Interviewer: The target is an EF-hand domain-containing protein from Cyanophyceae: MATEQELRSLFDKLDRDQDGKVSLNDIFLSPGLSTIILLETSTNTPQELLAQSNLDKNDSITYEELKKVVKKAGNLT

The starting nanobody, numbered sequentially along its chain, is: EVQLVESGGGLVQPGGSLTLSCAASGSDFSSDAMAWYRQAPGKKRELVAGILADGYLIYMDSVKGRFTISRDNAKNSVYLQMNSLRAEDTAVYYCTAVVPLGGPDNWKKYWGQGTLVTVSS

Structure prediction before any mutation:
């Protein structure tokens, strides 16, 4: 992904307790993360991405899980 | 309703230059993230360049140093300056906008119609 360094940086800023997990709700409240995720995927809204990935906005994910979700959604054109 | 109108595509020789333009309407442009994608025949669509509302710049590796994305918020427009064009840059180029629609997590990505760039000797 062309944006991996910025995606990682923004994710780490949200991981305040440094447990490696951030809720999807917090991710999509972030303008930076929301726009980068939508630019890197074929989906047009956060709700479309969550539905495609069978995730709930209250779920928490790791950075590696987020990266897999974005990469998979970028391959579904 | 958000509308994106692309222009500037055409036929150019290798090593040449083109400027793509995209005019946006129907949103508060200064709050939008803007990007260019491209899709060549038989290939997946790929992000070429992006410019976020705060000015953060995104480029795919193969275009760094050759392409420059810019925006003019007074004209509601985004541009892609393409220099040192190569045959592999041949594609339909799409303008996109990621628009905050109000309320948290309420973002939507909109697409233009596409403009064809052909790089051929």
């Amino acid at each position: 992904m062309a944006t991996e360094q910025e995606l990682r940086s923004l994710f780490d800023k949200l991981d305040r307790d440094q447990d490696g997990k951030v809720s999807l709700n917090d991710i999509f409240l972030s303008p930076g993360l929301s726009t980068i995720i939508l630019l890197e995927t074929s989906t047009n809204t956060p709700q479309e991405l969550l539905a495609q990935s069978n995730l709930d906005k209250n779920d928490s994910i790791t950075y590696e899980e987020l990266k897999k979700v974005v990469k998979k959604a970028g391959n579904l054109t | 309703e958000v509308q994106l109108v692309e222009s500037g595509g055409g036929l150019v020789q290798p090593g040449g230059s083109l400027t793509l333009s995209c005019a946006a309407s129907g949103s508060d442009f200064s709050s939008d993230a803007m990007a260019w994608y491209r899709q060549a025949p038989g290939k997946k669509r790929e992000l070429v360049a992006g410019i976020l509302a705060d000015g953060y710049l995104i480029y795919m590796d193969s275009v760094k140093g050759r392409f420059t994305i810019s925006r003019d918020n007074a004209k509601n427009s985004v541009y892609l300056q393409m220099n040192s064009l190569r045959a592999e840059d041949t594609a339909v180029y799409y303008c996109t906008a990621v628009v905050p629609l109000g309320g948290p997590d309420n973002w939507k990505k909109y697409w233009g119609q596409g403009t064809l760039v052909t790089v051929s000797s």

Designer: All structures and outcomes here are computed predictions, untested by experiment.

Interviewer: The binder's Ala35 in CDR1 grazes target Leu39, and its Tyr56 in CDR2 rests against target Glu6. If I introduce Ala35→Leu + Tyr56→Phe, does predicted binding go down?

Designer: Yes, it drops sharply. The mutant has no reliable placement on the target, so there are no new contacts to read. Leucine may crowd target Leu39, though either substitution could be responsible.

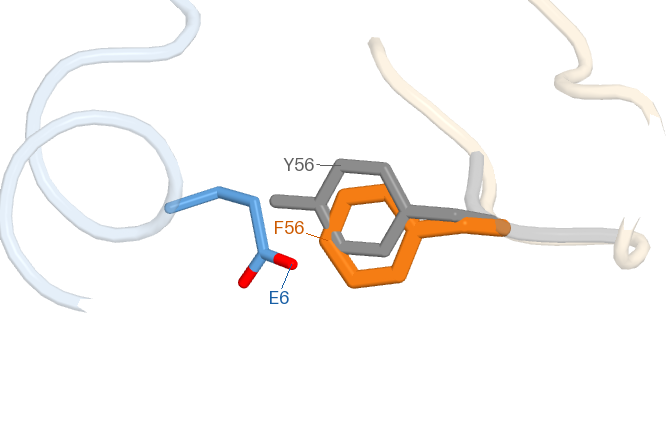
Tyr56→Phe is overlaid on the template's pose near Glu6, with the old side chain gray, the new one orange and the target blue. Dashes in these pictures mark polar contacts in a single prediction; the description keeps to bonds found in a majority of the models.

Interviewer: Lys108 in CDR3 lies against target Thr45. Is the nanobody a worse binder after Tyr56→Gly + Lys108→Arg?

Designer: No, it is predicted to bind about the same. Arg108 keeps that contact, while Gly56 makes no lasting one. The ring at 56 seems dispensable here, but without a gain, the starting design remains the template.

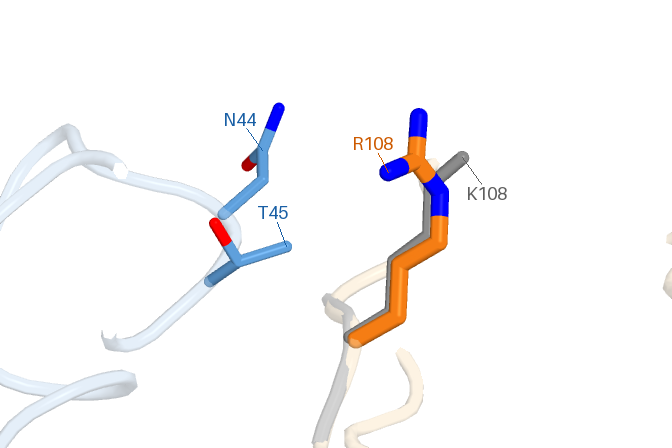
Lys108→Arg is shown with target Asn44 and Thr45.

Interviewer: Leu52 in CDR2 touches target Ile36. Should I worry that Leu52→Ile + Tyr56→Ala might wreck binding?

Designer: No, it seems to leave predicted binding alone. Ile52 meets target Ile36 and Glu6, and Ala56 still reaches Glu6. The binder's Ala35 and Ala53 also gain contacts, yet these bring no clear benefit, so the template stays.

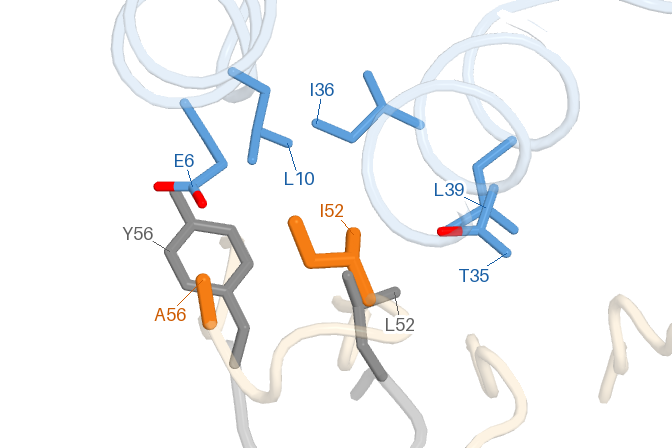
Leu52→Ile + Tyr56→Ala is shown with target Glu6, Leu10, Thr35, Ile36 and Leu39.

Interviewer: In CDR3, Trp107 covers target Pro31, Ser34, Thr35 and Pro46, while Lys109 hydrogen-bonds to the target backbone at Leu38, Thr41 and Thr43. Does Trp107→Gln + Lys109→Gln lower binding?

Designer: Yes, predicted binding falls steeply, and no dependable complex forms. Glutamine offers neither a broad ring nor a charged amine suited to backbone carbonyls, and either loss could matter.

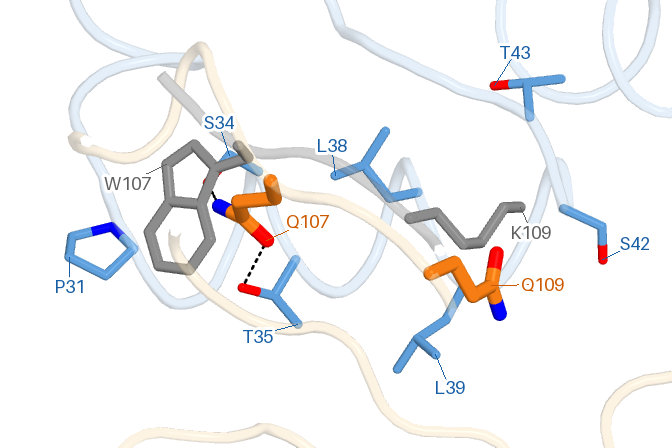
Trp107→Gln + Lys109→Gln is shown with target Pro31, Ser34, Thr35, Leu38 and Thr43.

Interviewer: Thr96 in CDR3 just brushes target Leu39. Is the Tyr56→Phe + Thr96→Tyr mutant a worse binder than the template?

Designer: Yes, it is predicted to bind far worse, and its position is uncertain. Tyrosine may be too bulky at 96, but this mutant shares Phe56 with an earlier loser, so the cause is unclear.

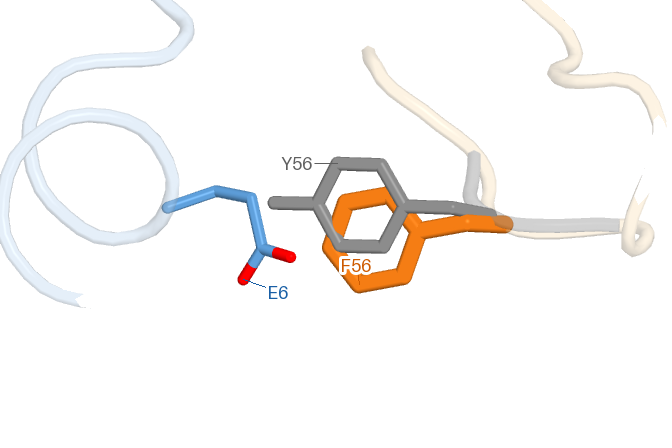
Tyr56→Phe is overlaid on the template's pose beside target Glu6.

Interviewer: Pro104 in CDR3 leans on target Leu29. I'm worried Ala35→Tyr + Pro104→Gln might ruin binding. Should I be?

Designer: Yes, binding is predicted to worsen greatly, with no settled arrangement. A ring may not fit beside target Leu39, and removing proline could loosen the binder's loop.

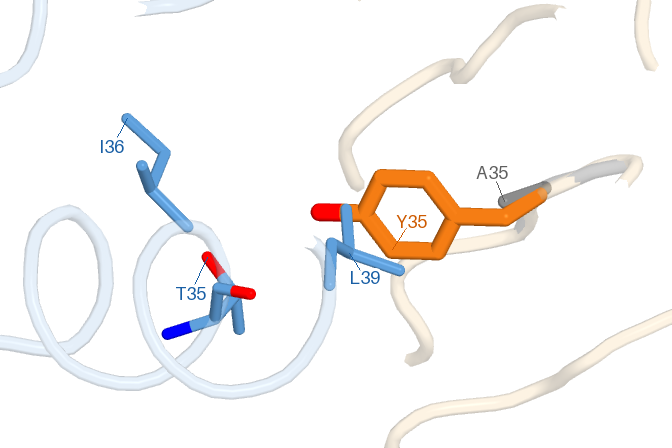
Ala35→Tyr is overlaid on the template's pose near target Thr35, Ile36 and Leu39.

Interviewer: If I introduce Thr96→Asp + Pro104→Val, facing target Leu39 and Leu29 respectively, does binding go down?

Designer: Yes, modelled binding drops a long way, and the docking becomes unreliable. Burying a carboxylate beside leucine could be costly, though the lost proline is again a suspect.

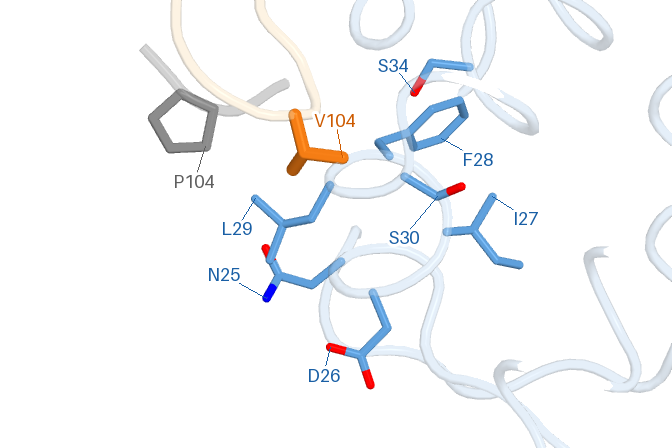
Pro104→Val is overlaid on the template's pose near target Asn25 through Ser30, and Ser34.

Interviewer: Asp105 in CDR3 skims target Phe28, Leu29, Pro46 and Gln47. Does Leu52→Gln + Asp105→Met make a worse binder?

Designer: No, predicted binding is about the same. Gln52 trades packing against target Ile36 for hydrogen bonds to Thr35 and the Gly32 backbone. Met105 reaches target Phe28, Pro46, Gln47, Leu50 and Lys57. Gains and losses may cancel, and neither substitution is kept.

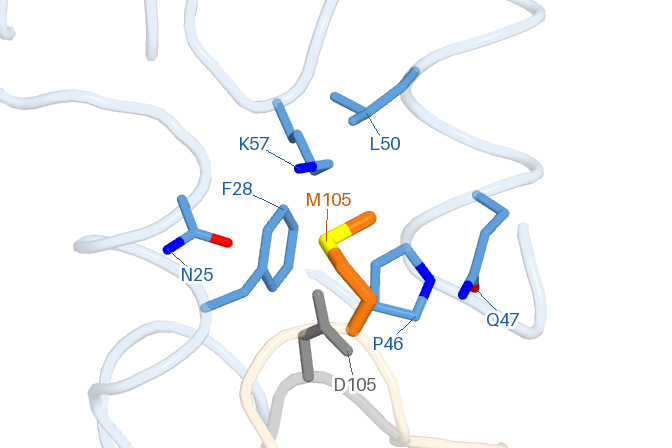
Asp105→Met is shown with target Asn25, Phe28, Pro46, Gln47, Leu50 and Lys57.

Interviewer: Tyr59 in CDR2 grazes target Ala2, and Val98 in CDR3 nestles against target Thr35, Leu38 and Leu39. Should I worry about Tyr59→Trp + Val98→Thr?

Designer: Yes, binding is expected to be much weaker, and no convincing complex emerges. Threonine has valine's shape but brings a hydroxyl to a largely nonpolar helix face. That may hurt, as may the larger ring at 59.

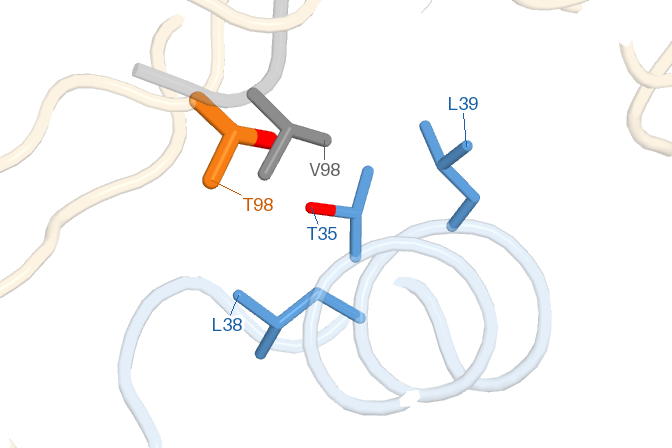
Val98→Thr is shown with target Thr35, Leu38 and Leu39.

Interviewer: What about Leu52→Tyr + Val98→Thr, which also replaces the leucine on target Ile36? Does binding fall?

Designer: Yes, it falls heavily in the prediction, again without a trustworthy placement. The shared Thr98 looks more suspicious now, although each time it comes with a bulkier residue elsewhere.

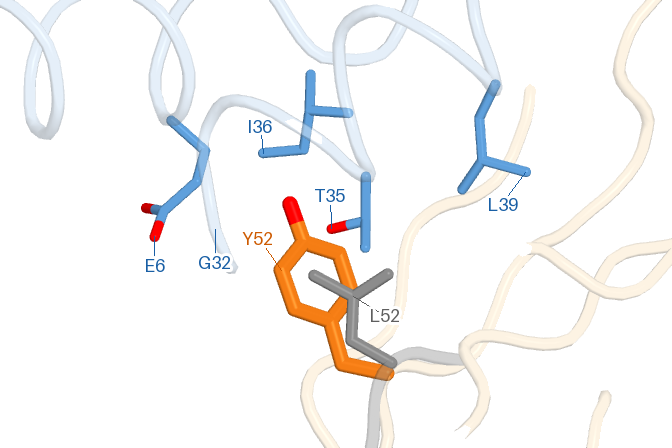
Leu52→Tyr is overlaid on the template's pose near target Glu6, Gly32, Thr35, Ile36 and Leu39.

Interviewer: Asp105→Tyr + Trp107→Tyr changes both binder residues beside target Pro46. Is that mutant worse than the template?

Designer: No, it is predicted to bind similarly, and the template stays. Tyr107 keeps target Pro31 and Ser34 but loses Thr35 and Pro46. Tyr105 lies against target Asn25, Phe28, Leu50 and Lys57, and hydrogen-bonds to the backbone of Leu24 and Asn25. A smaller ring may suffice at 107, or Tyr105 may compensate.

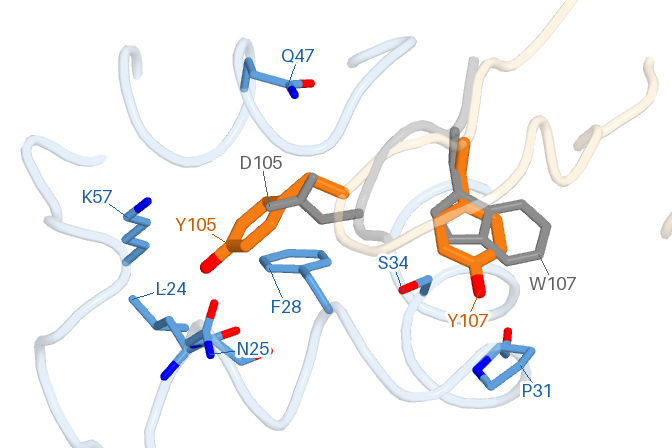
Asp105→Tyr + Trp107→Tyr is shown with target Leu24, Asn25, Phe28, Pro31 and Ser34.

Interviewer: Leu52→Gln + Val98→Trp alters side chains touching the target helix from Thr35 to Leu39. Should I fear for binding?

Designer: Yes, it is predicted to worsen severely, with no clear way to dock. Gln52 is tolerated alongside Met105, so the likelier problem is tryptophan overfilling the valine's space.

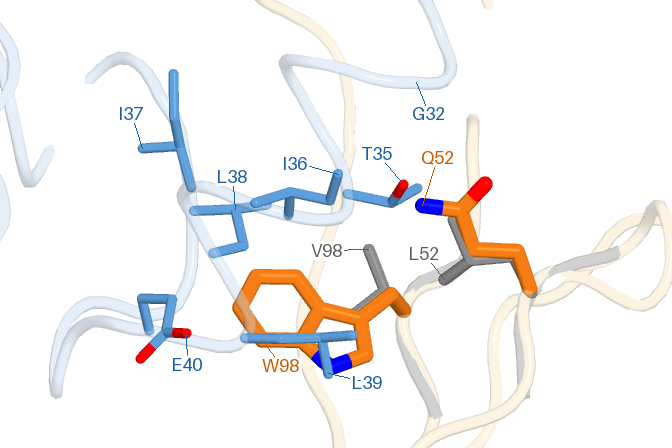
Leu52→Gln + Val98→Trp is overlaid on the template's pose near target Gly32 and Thr35 through Glu40.

Interviewer: If I introduce Tyr56→Phe + Thr96→Asp, next to target Glu6 and Leu39, does binding go down?

Designer: Yes, computed binding drops sharply, leaving the complex ill defined. Both substitutions appear only in losing pairs. Since position 56 tolerates glycine and alanine, I lean toward the charge at 96, but Phe56 is not cleared.

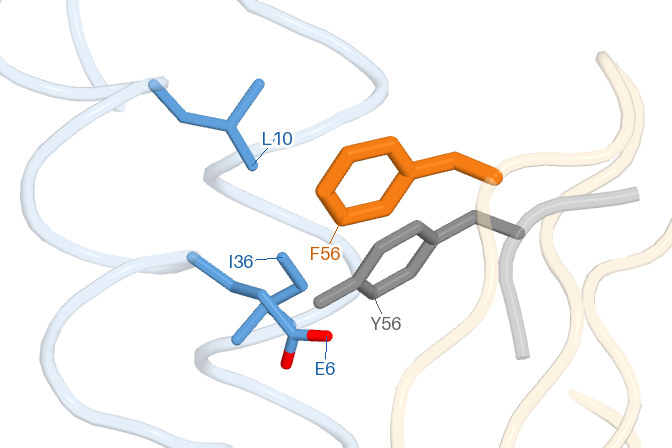
Tyr56→Phe is shown with target Glu6, Leu10 and Ile36.

Interviewer: Val98→Asn + Lys108→Ala replaces the valine on the target helix and the lysine on target Thr45. Is this a worse binder?

Designer: Yes, far worse in the prediction, with no credible placement. A polar amide probably suits target Leu38 and Leu39 poorly, though shortening residue 108 may contribute.

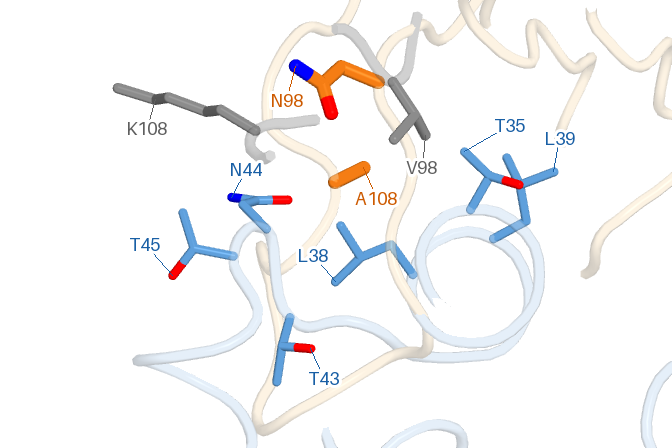
Val98→Asn + Lys108→Ala is overlaid on the template's pose near target Thr35, Leu38, Leu39 and Thr45.

Interviewer: Ile58 in CDR2 touches target Thr3. I'm worried Ile58→Met + Lys108→Arg might wreck binding. Should I be?

Designer: No, it is predicted to enhance binding, and this mutant becomes the template. Met58 contacts target Met1, Ala2, Ile36 and Glu40, while Arg108 stays on Thr45. The binder's Leu47 and Tyr56 also pick up target Met1 and Ala2, respectively. Flexible methionine plausibly bridges the target's N-terminus and helix, although its effect is not separated from arginine's.

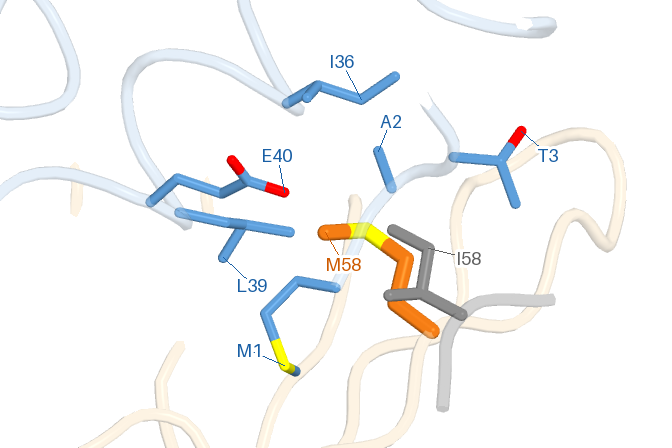
Ile58→Met is shown with target Met1, Ala2, Thr3, Ile36, Leu39 and Glu40.

Interviewer: This template retains Val98, and its Lys109 still bonds to the target backbone at Leu38, Thr41 and Thr43. Does Val98→Ser + Lys109→Trp reduce binding?

Designer: Yes, predicted binding drops steeply, and the mutant finds no reliable position. Serine offers little nonpolar surface, and tryptophan cannot reproduce lysine's bonding at the helix end. Either could explain it.

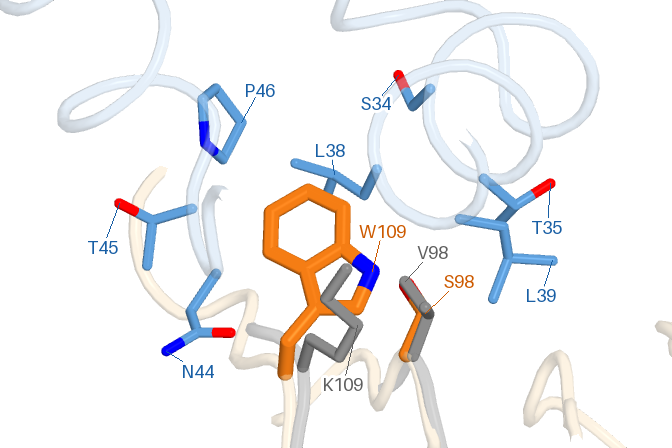
Val98→Ser + Lys109→Trp is overlaid on the template's pose near target Thr35, Leu38, Leu39 and Asn44.

Interviewer: The binder's Ala35 now rests against target Leu39. Is Ala35→Ser + Lys109→Thr worse than the template?

Designer: Yes, it is expected to bind far worse, with no well-defined complex. Threonine is uncharged and probably too short to reach the target's backbone carbonyls, while serine adds polarity beside a leucine.

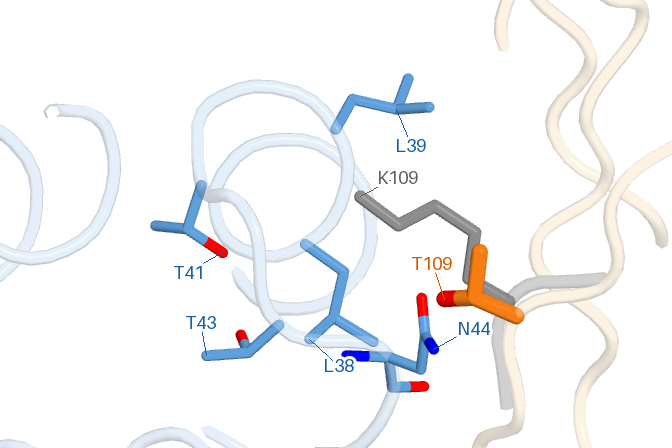
Lys109→Thr is overlaid on the template's pose near target Leu38, Leu39, Thr41, Thr43 and Asn44.

Interviewer: In CDR3, Gly102 has no stable contact, and the Asp105 backbone hydrogen-bonds to target Gln47. Should I worry about Gly102→Asp + Asp105→Gly?

Designer: No, binding is predicted to improve, and both substitutions join the template. Asp102 makes no lasting contact, and Gly105 only skims target Phe28, Leu29 and Pro46, so their contacts do not explain the gain. Moving the glycine and the charge may let the loop settle more favorably.

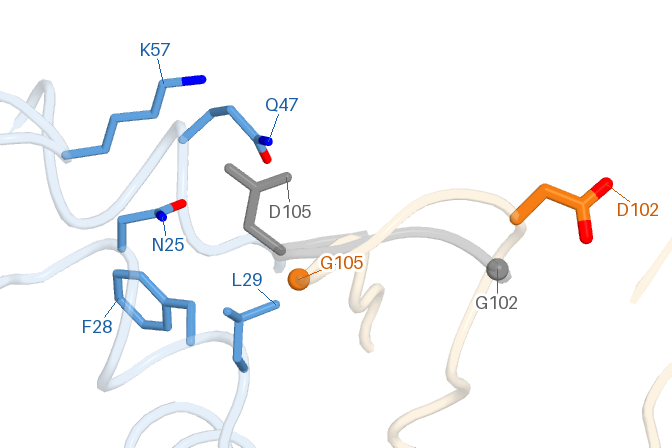
Gly102→Asp + Asp105→Gly is shown with target Asn25, Phe28, Leu29, Gln47 and Lys57.

Interviewer: Which design comes out best overall?

Designer: The one carrying Ile58→Met + Gly102→Asp + Asp105→Gly + Lys108→Arg. It has a confidently modelled interface and is predicted to bind far better than the starting nanobody: EVQLVESGGGLVQPGGSLTLSCAASGSDFSSDAMAWYRQAPGKKRELVAGILADGYLMYMDSVKGRFTISRDNAKNSVYLQMNSLRAEDTAVYYCTAVVPLDGPGNWRKYWGQGTLVTVSS

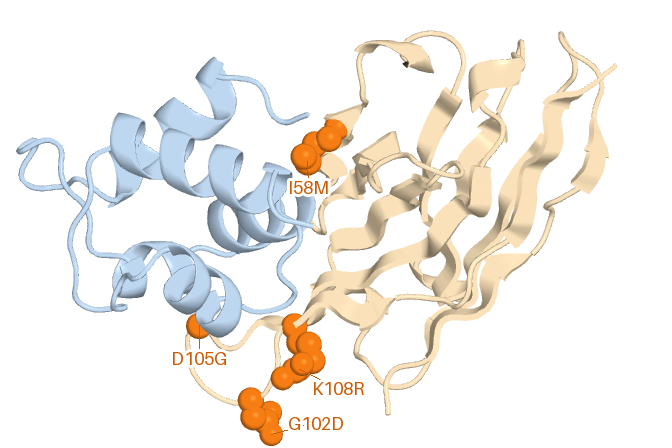
The final complex shows the target in pale blue and the binder in pale orange, with substituted side chains as orange spheres.

Interviewer: So what does this target want from a binder?

Designer: The predictions favor compact, nonpolar side chains against the target helix from Thr35 to Leu39. The binder's Ala33, Ala35 and Val98 supply these, with Tyr37, Leu47 and Leu52 around them. They also favor a long, positively charged Lys109 bonding to the backbone where that helix ends, with Trp111 bonding to target Asn44, and an aromatic residue at 107 over target Pro31 and Ser34.

The predicted gains come in pairs around that core: a flexible, nonpolar Met58 by the target's N-terminus together with Arg108, and Asp102 together with Gly105. Binder positions 52, 56 and 105 accept some variety, but extra contacts there do not guarantee improvement.

The predictions argue against bulk or polarity at binder positions 35 and 98, a ring or negative charge at 96, and replacing Lys109. Introducing Phe56 or losing Pro104 also deserves caution. All these warnings are inferred from paired substitutions, and those for Val98 and Lys109 have the clearest support from contacts and outcomes together.